Designing a minibinder against the protein VAC14 homolog

This site on the vertebrate protein VAC14 homolog posed a mixed chemical problem: a binder had to cover hydrophobic side chains on the target's helices while accommodating the lysines and arginines around them. All structures and outcomes here were computed rather than measured, so each effect on binding is a prediction.

Target sequence: MNTEKDLSPLTPTIVRSLNDKMYEKRKVAALEIEKLVREFVSQNNAPLVKCLIQVLSQEFALSLQPHSRKGGLIGLAACAIGLGKVRPLDTVGVDVSCPVMFALY

Starting minibinder, 79 residues: QSYVLKMLLHMKRNAKAIKAILLEKAGGNKKKVDKKIDKAAKIWKKISKAWEKGKSTEEILDLVDELAEVADEIDELIQ

Modelled complex:
């Protein structure tokens, strides 16, 4: 893949699949994102969770490309699921009790 | 643009205002847009219930994608 942007912590494979026109490929990427979030949480690595949410919001959910927007939305939903029911109250305004709030922050 | 998806995701708090904005933008497509807004609201309720019941990640993601598809359909109708 010839991407010029560093979308860490997303791997190039996840980025490619998250942008795919087929939902089944975007879903596979979102499941990997849930795993990443669970790993970051288990490591107490809140900065990486925040970075991941920012990338999904800015580079996917707010994209002009329809498939990227859909990838961003299910990716953010995967983050919310990986964080569980706990509402992370953060000064940056991340609210994971409802996936919709990710797209607005 | 991408605002339709954001608007639909906020429906619980601002449903009347969001619906009014989308219907105003619908022009001659008001009936179609109205039906799709109702469909989106039903999907959102399913997402909320699945979340509360602890349904699987795959089940929740399938519903979220269904909502996103409806948002794209509304976007095309208000262009």
């Amino acid at each position: 893949m010839n991407t010029e942007k560093d979308l860490s912590p997303l791997t190039p494979t996840i980025v490619r699949s998250l942008n795919d026109k087929m939902y089944e490929k975007r879903k596979v990427a979102a499941l990997e994102i849930e795993k990443l979030v669970r790993e970051f949480v288990s490591q107490n690595n809140a900065p990486l969770v925040k970075c991941l949410i920012q990338v999904l919001s800015q580079e996917f959910a707010l994209s002009l490309q329809p498939h990227s927007r859909k990838g961003g939305l299910i990716g953010l939903a995967a983050c919310a699921i990986g964080l569980g029911k706990v509402r992370p109250l953060d000064t940056v305004g991340v609210d994971v009790s409802c996936p919709v709030m990710f797209a607005l922050y | 643009q991408s605002y339709v998806l954001k608007m639909l995701l906020h429906m619980k708090r601002n449903a009347k205002a969001i619906k009014a904005i989308l219907l105003e933008k619908a022009g001659g497509n008001k009936k179609k847009v109205d039906k799709k807004i109702d469909k989106a609201a039903k999907i959102w309720k399913k997402i909320s219930k699945a979340w509360e019941k602890g349904k699987s990640t795959e089940e929740i993601l399938d519903l979220v994608d269904e909502l996103a598809e409806v948002a794209d359909e509304i976007d095309e109708l208000i262009q």

Binder helix 4 supplied most of the starting interface. Its Ile60, Leu61 and Val64 met a patch formed by target Leu31, Leu73, Ile74, Ala77 and Ile81, while its acidic residues paired with target Arg26, Lys27 and Lys70. Binder helices 1 and 3 added further packing. Each candidate was made from the parent, meaning the best design up to that point.

1. Leu9Glu, Asp62Asn, Asp65Gly and Glu69Lys together were predicted to weaken binding greatly. In the parent, Leu9 had rested on target Leu73 and Val100, while Asp62, Asp65 and Glu69 had formed salt bridges with target Lys27, Arg26 and Lys70, respectively. The candidate could not be placed reliably on the target. Putting charge on a nonpolar patch and removing complementary acids were both plausible causes, and the starting design remained the parent.

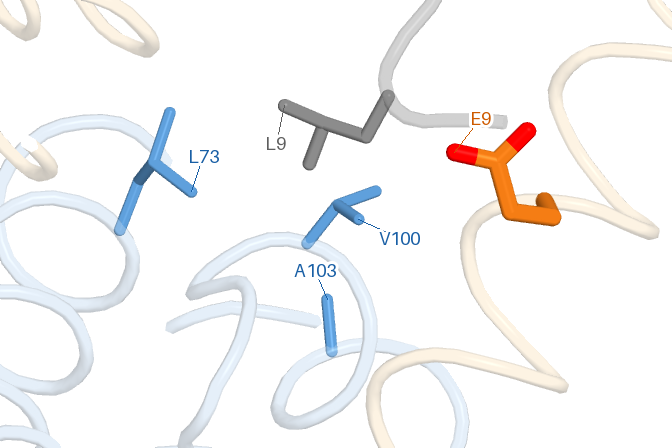
Leu9Glu is laid onto the earlier pose, with the old side chain gray, the new one orange, and target Leu73, Val100 and Ala103 blue. In every panel, a dashed line is a polar contact in that particular model; some don't hold up in repeat predictions, and the text doesn't count them.

2. Ala68Gly, in helix 4, was predicted to boost binding. Alanine had leaned against target Lys70, whereas glycine only grazed Lys70 and Leu73. Glycine usually costs a helix some stability, but removing the methyl group may have eased a tight fit. This candidate became the parent.

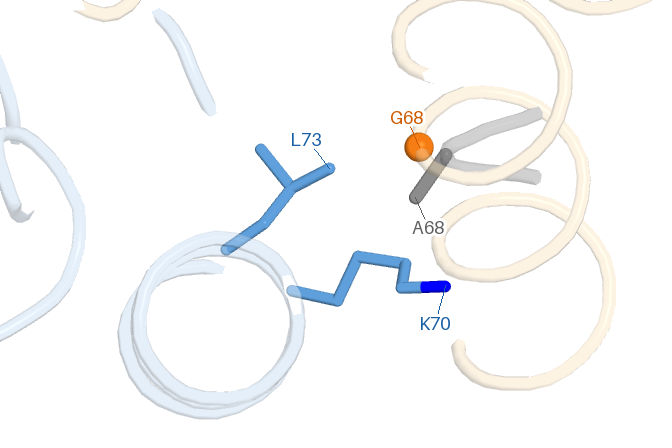
Ala68Gly is shown with target Lys70 and Leu73.

3. Tyr3Ile left predicted affinity essentially unchanged. Neither side chain at this binder loop position held a lasting contact with the target, and the swap was not kept.

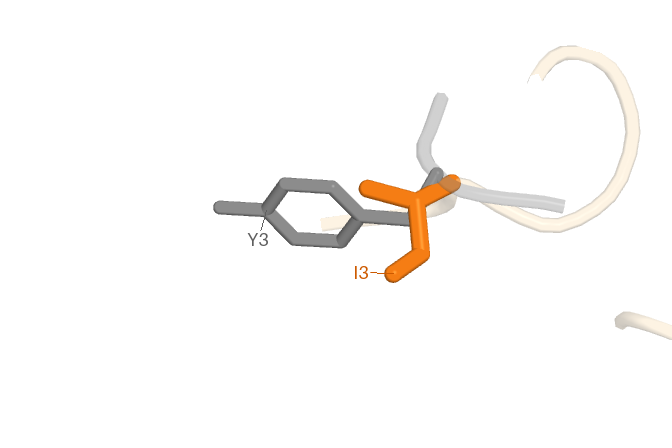
Tyr3Ile is shown with no target residue near enough to draw.

4. Arg13Lys, in helix 1, scored level with the parent, which stayed in place. The swap preserved the positive charge, and neither residue engaged the target consistently.

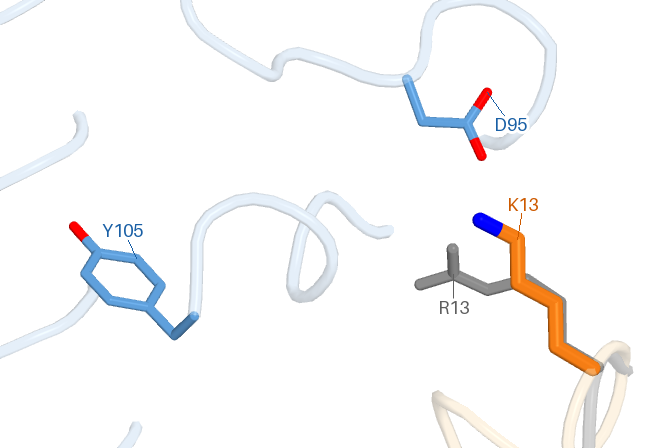
Arg13Lys is shown with target Asp95 and Tyr105.

5. With Ser2Ala, Leu61Phe, Glu69Gln and Asp75Glu, predicted affinity held steady. The larger Phe61 extended the binder's packing to target Lys27, Ala30 and Ile81, but binder Thr57 lost its contacts with target Leu31 and Glu34. Binder Gln69 hydrogen-bonded to target Lys70, position 2 moved from target Arg69 to Leu62, and position 75 gave up its salt bridge to target Arg69. Gains and losses may have cancelled, and the parent was retained.

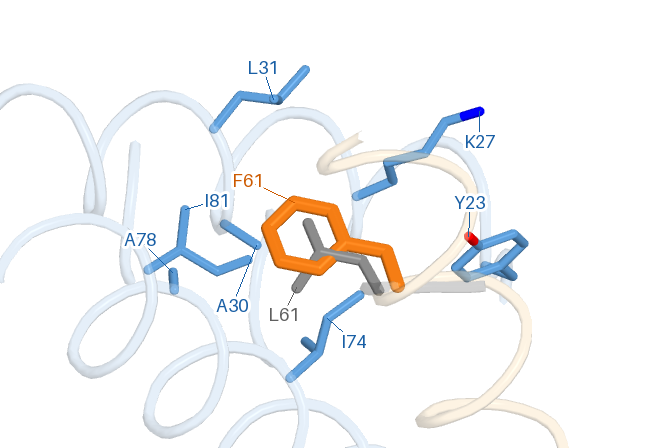
Leu61Phe is shown among target Tyr23, Lys27, Ala30, Leu31, Ile74, Ala78 and Ile81.

6. Val64Thr made no appreciable difference to predicted binding and was set aside. Threonine kept this helix 4 position against target Leu73, Ile74 and Ala77, though not Val100. Its branched shape resembles valine's, which probably let it fit despite the polar hydroxyl.

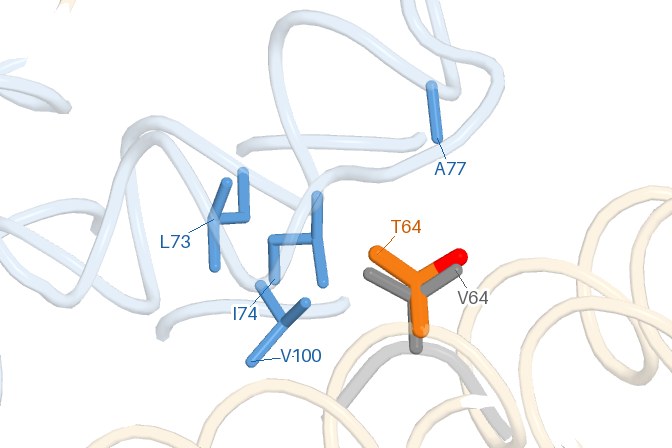
Val64Thr is shown with target Leu73, Ile74, Ala77 and Val100.

7. Trp44Met, in helix 3, scored about the same as the parent. Tryptophan had covered target Cys98, Val100 and Met101, while methionine found no regular partner, and binder Leu9 also let go of target Leu73. That packing apparently contributed little, although Trp44 stayed.

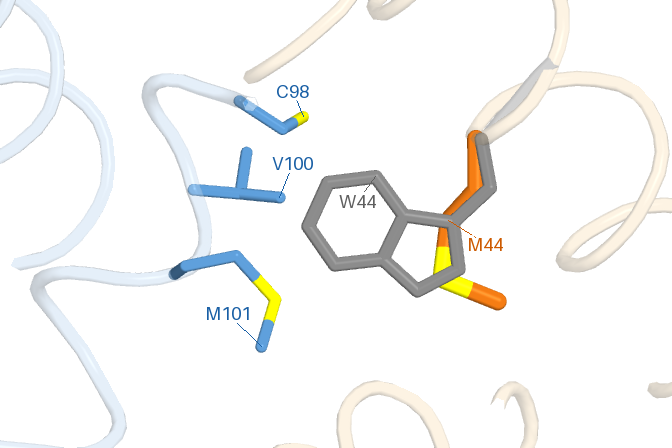
Trp44Met is shown with target Cys98, Val100 and Met101.

8. Predicted affinity was similar after Trp51Tyr, also in helix 3. The smaller ring lost target Ala80 but still lay against Ile81, Lys85 and Pro99, suggesting that a single aromatic ring could serve here. The parent was unchanged.

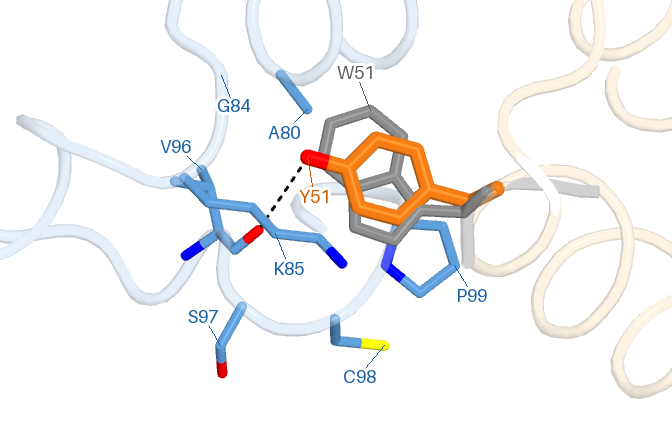
Trp51Tyr is shown with target residues including Ala80, Lys85 and Pro99.

9. Glu58Ile, Asp62Gly, Glu69Pro and Asp72Glu, all in helix 4, made predicted affinity fall sharply. Binder positions 58 and 62 lost their salt bridges to target Lys27, and Gly62 kept only a backbone hydrogen bond to target Tyr23. Binder Glu72 paired with target Lys70 but no longer with Arg69. Proline may also have distorted the helix, so no single swap could be blamed. None was kept.

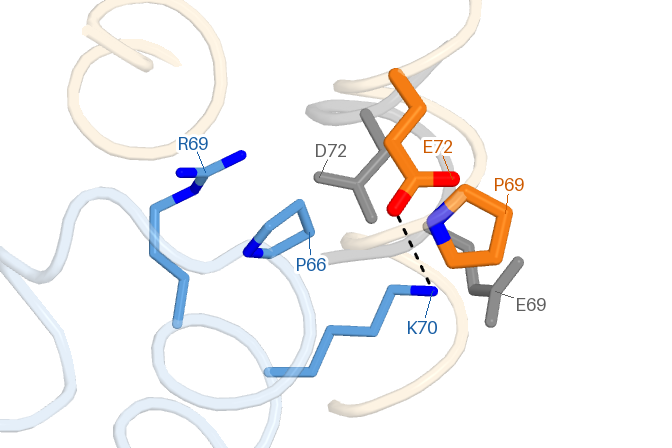
Asp72Glu and Glu69Pro are shown with target Pro66, Arg69 and Lys70.

10. The candidate carrying Ser2Asp, His10Arg, Lys12Arg and Gly68His scored below the parent and was dropped. Binder His68 pressed against target Lys70 and Leu73, the binder shifted, and helix 1 lost its packing on target Leu73 and Val100. Binder positions 2 and 10 also lost contact, while 12 remained uninvolved. Bulk at position 68 may have displaced the binder, though this was not tested alone.

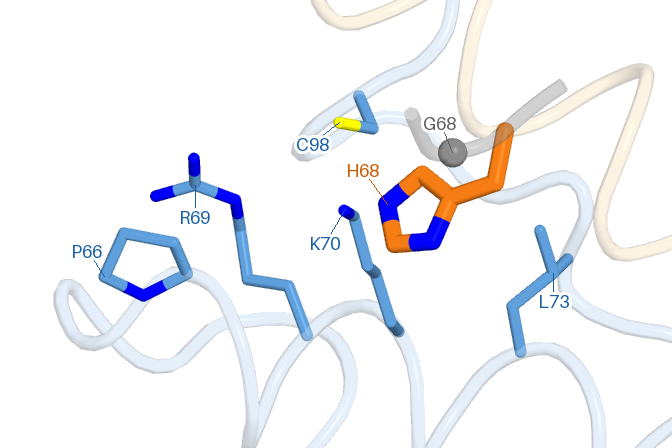
Gly68His is shown with target Pro66, Arg69, Lys70, Leu73 and Cys98.

11. His10Tyr was predicted to leave binding much as it was. This helix 1 histidine had only brushed target Met101, so little was lost when tyrosine made no persistent contact. The parent kept His10.

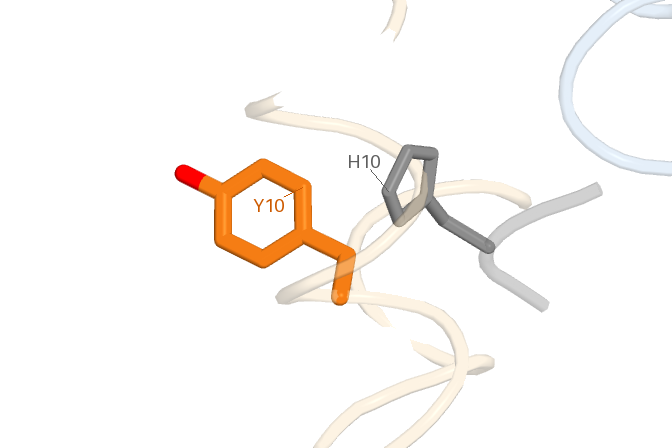
His10Tyr is shown with the old binder laid onto the new pose and no target residue close enough to draw.

12. Predicted affinity was far lower with Leu9Phe, Thr57Asn, Glu58Tyr and Asp65Val. In the parent, Leu9 had touched target Leu73, Val100 and Leu104, Thr57 had hydrogen-bonded to target Glu34, and the two acids had paired with target Lys27 and Arg26. No dependable bound arrangement emerged, so crowding and lost charge pairing were only possible explanations. The candidate was discarded.

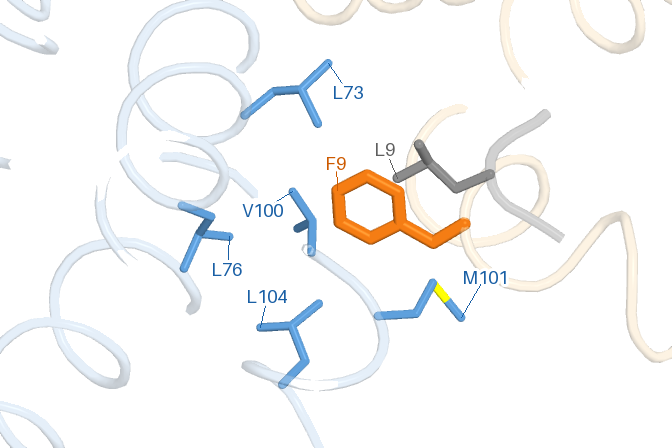
Leu9Phe is shown with target Leu73, Leu76, Val100, Met101 and Leu104.

13. His10Arg alone scored on a par with the parent and was not adopted. The binder shifted, trading a faint contact with target Met101 for one with Asp95. This suggested that the swap had not by itself caused the decline in candidate 10.

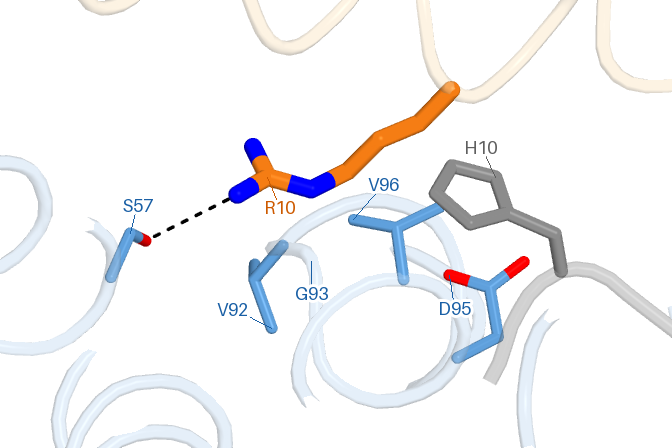
His10Arg is shown with the old binder laid onto the new pose, near target residues including Val92, Asp95 and Val96.

14. Lys12Thr, Glu58Gln, Asp62Gly and Gly68Ala were predicted to diminish binding. Binder position 12 stayed out of contact, but 58 and 62 again lost their salt bridges to target Lys27, and the hydrogen bonding to target Tyr23 thinned. Binder Ala68 returned to target Lys70, undoing candidate 2. Both the missing acids and the restored methyl group could have contributed, and the parent stood.

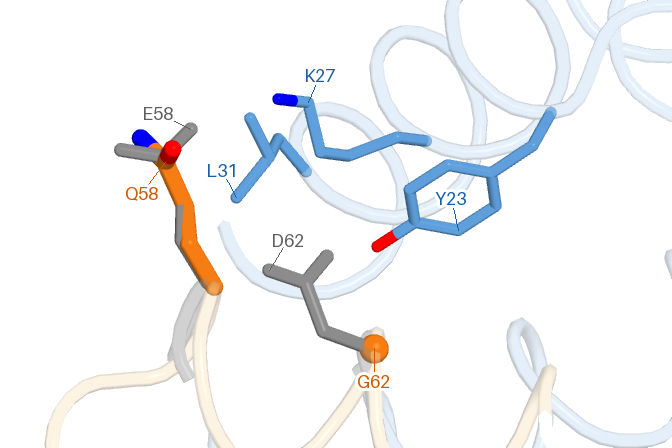
Glu58Gln and Asp62Gly are shown with target Tyr23, Lys27 and Leu31.

15. Asp75Glu on its own left predicted affinity about level. The longer acid reduced a helix 4 salt bridge with target Arg69 to a glancing contact, and the binder moved, taking its Leu9 off target Val100 and Leu104. These losses did not explain the neutral outcome. Asp75 stayed in the parent.

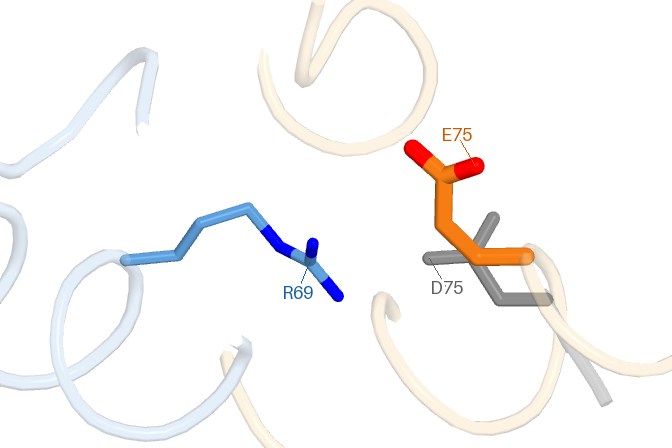
Asp75Glu is shown with target Arg69.

16. With Ile60Ala, in helix 4, predicted affinity fell. Isoleucine had nestled against target Ile81, which alanine scarcely reached. Binder Ile47, Trp51 and Val64 also lost contact with target Pro99, Lys85 and Val100, respectively. The larger hydrophobic side chain probably supported the surrounding packing, and it was retained.

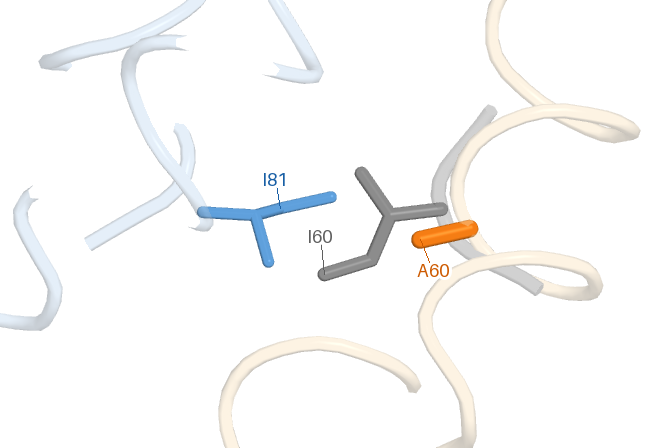
Ile60Ala is shown with target Ile81.

17. Glu58Ala had little effect on predicted binding and was not carried forward. The binder lost a salt bridge to target Lys27 and most of this position's packing on Lys27 and Leu31. Binder Asp62 may have been partner enough for that lysine, which made its removal the likelier of the two to have mattered in candidates 9 and 14.

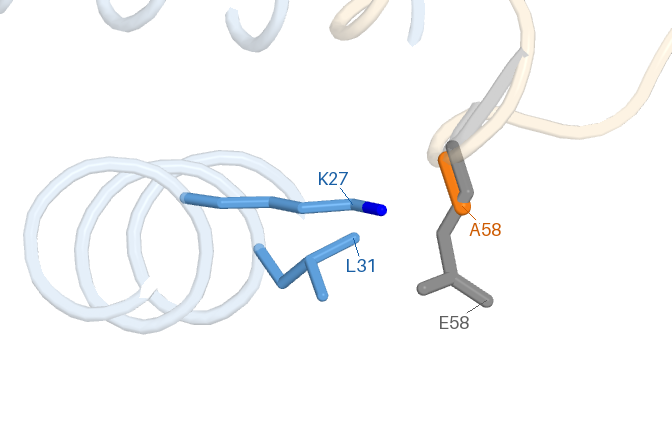
Glu58Ala is shown with target Lys27 and Leu31.

18. Asp72Pro scored far below the parent and was rejected. Aspartate had formed salt bridges with target Arg69 and Lys70, whereas proline hardly met Lys70. The binder shifted, and its helix 1 leucines lost packing. Proline both removes the charge and lacks the backbone NH needed for helical hydrogen bonding, so either effect may have been responsible.

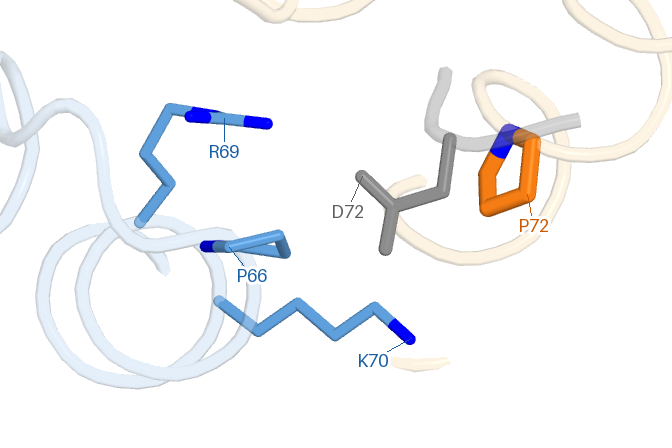
Asp72Pro is shown with target Pro66, Arg69 and Lys70.

19. Val4Pro, Trp51Phe, Asp65Gln and Leu67Phe together were predicted to strengthen binding. Binder Phe51 kept target Ala80 and Ile81 but released Lys85 and Pro99. Binder Gln65 stayed against target Tyr23 and replaced the salt bridge to target Arg26 with a hydrogen bond. Binder Phe67 newly skimmed target Leu73, while position 4 remained out of contact. As the pose changed, binder Leu61 gained target Ala30 and binder Glu58 lost its salt bridge. The contacts did not clearly explain the gain or single out a swap, and all four were carried forward.

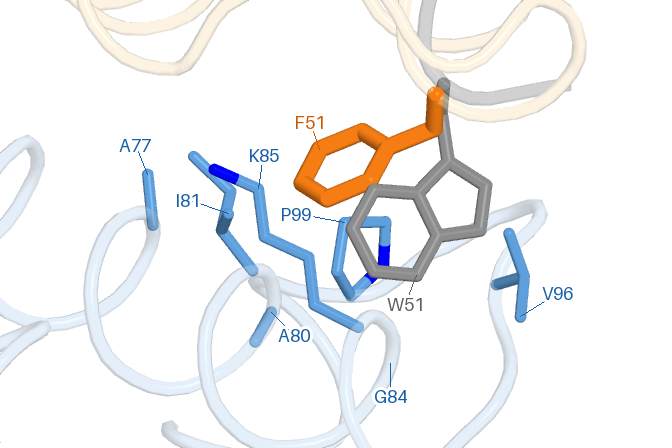
Trp51Phe is shown with target residues including Ala80, Ile81, Lys85 and Pro99.

Candidate 19 was the best design overall. It combined Val4Pro, Trp51Phe, Asp65Gln, Leu67Phe and Ala68Gly, its interface was modelled with confidence, and its predicted affinity was higher than the starting design's.

Final sequence: QSYPLKMLLHMKRNAKAIKAILLEKAGGNKKKVDKKIDKAAKIWKKISKAFEKGKSTEEILDLVQEFGEVADEIDELIQ

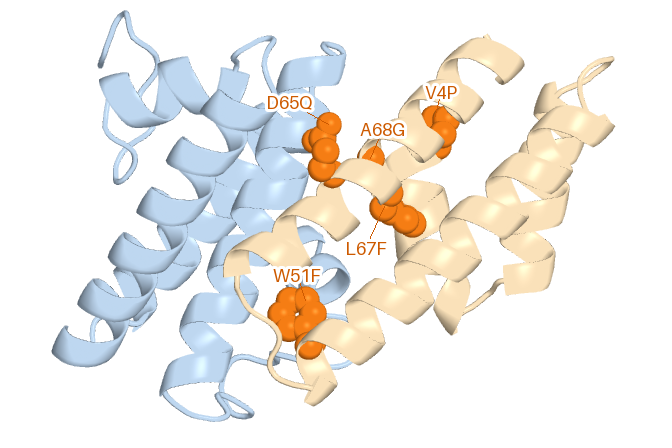
The final complex is shown with the target pale blue, the binder pale orange, and side chains that differ from the start as orange spheres.

The predictions favored a binder whose helix 4 laid Ile60, Leu61 and Val64 across target Leu31, Leu73, Ile74, Ala77 and Ile81. Binder position 60 needed more bulk than alanine, 64 tolerated threonine, and 68 did best as glycine. On helix 3, each aromatic residue tried at position 51 maintained contact with target Ile81.

Around that core, the favored design matched binder Thr57 to target Glu34, binder Asp62 to target Tyr23 and Lys27, binder Gln65 to target Arg26, and binder Asp72 to target Arg69 and Lys70. The single swaps at binder positions 3, 10, 13, 44, 58 and 75 mattered little. The predictions disfavored proline within helix 4, most clearly at 72, as well as combinations that added bulk at 68, stripped the acids facing target Lys27, or replaced binder Leu9 along with several polar contacts.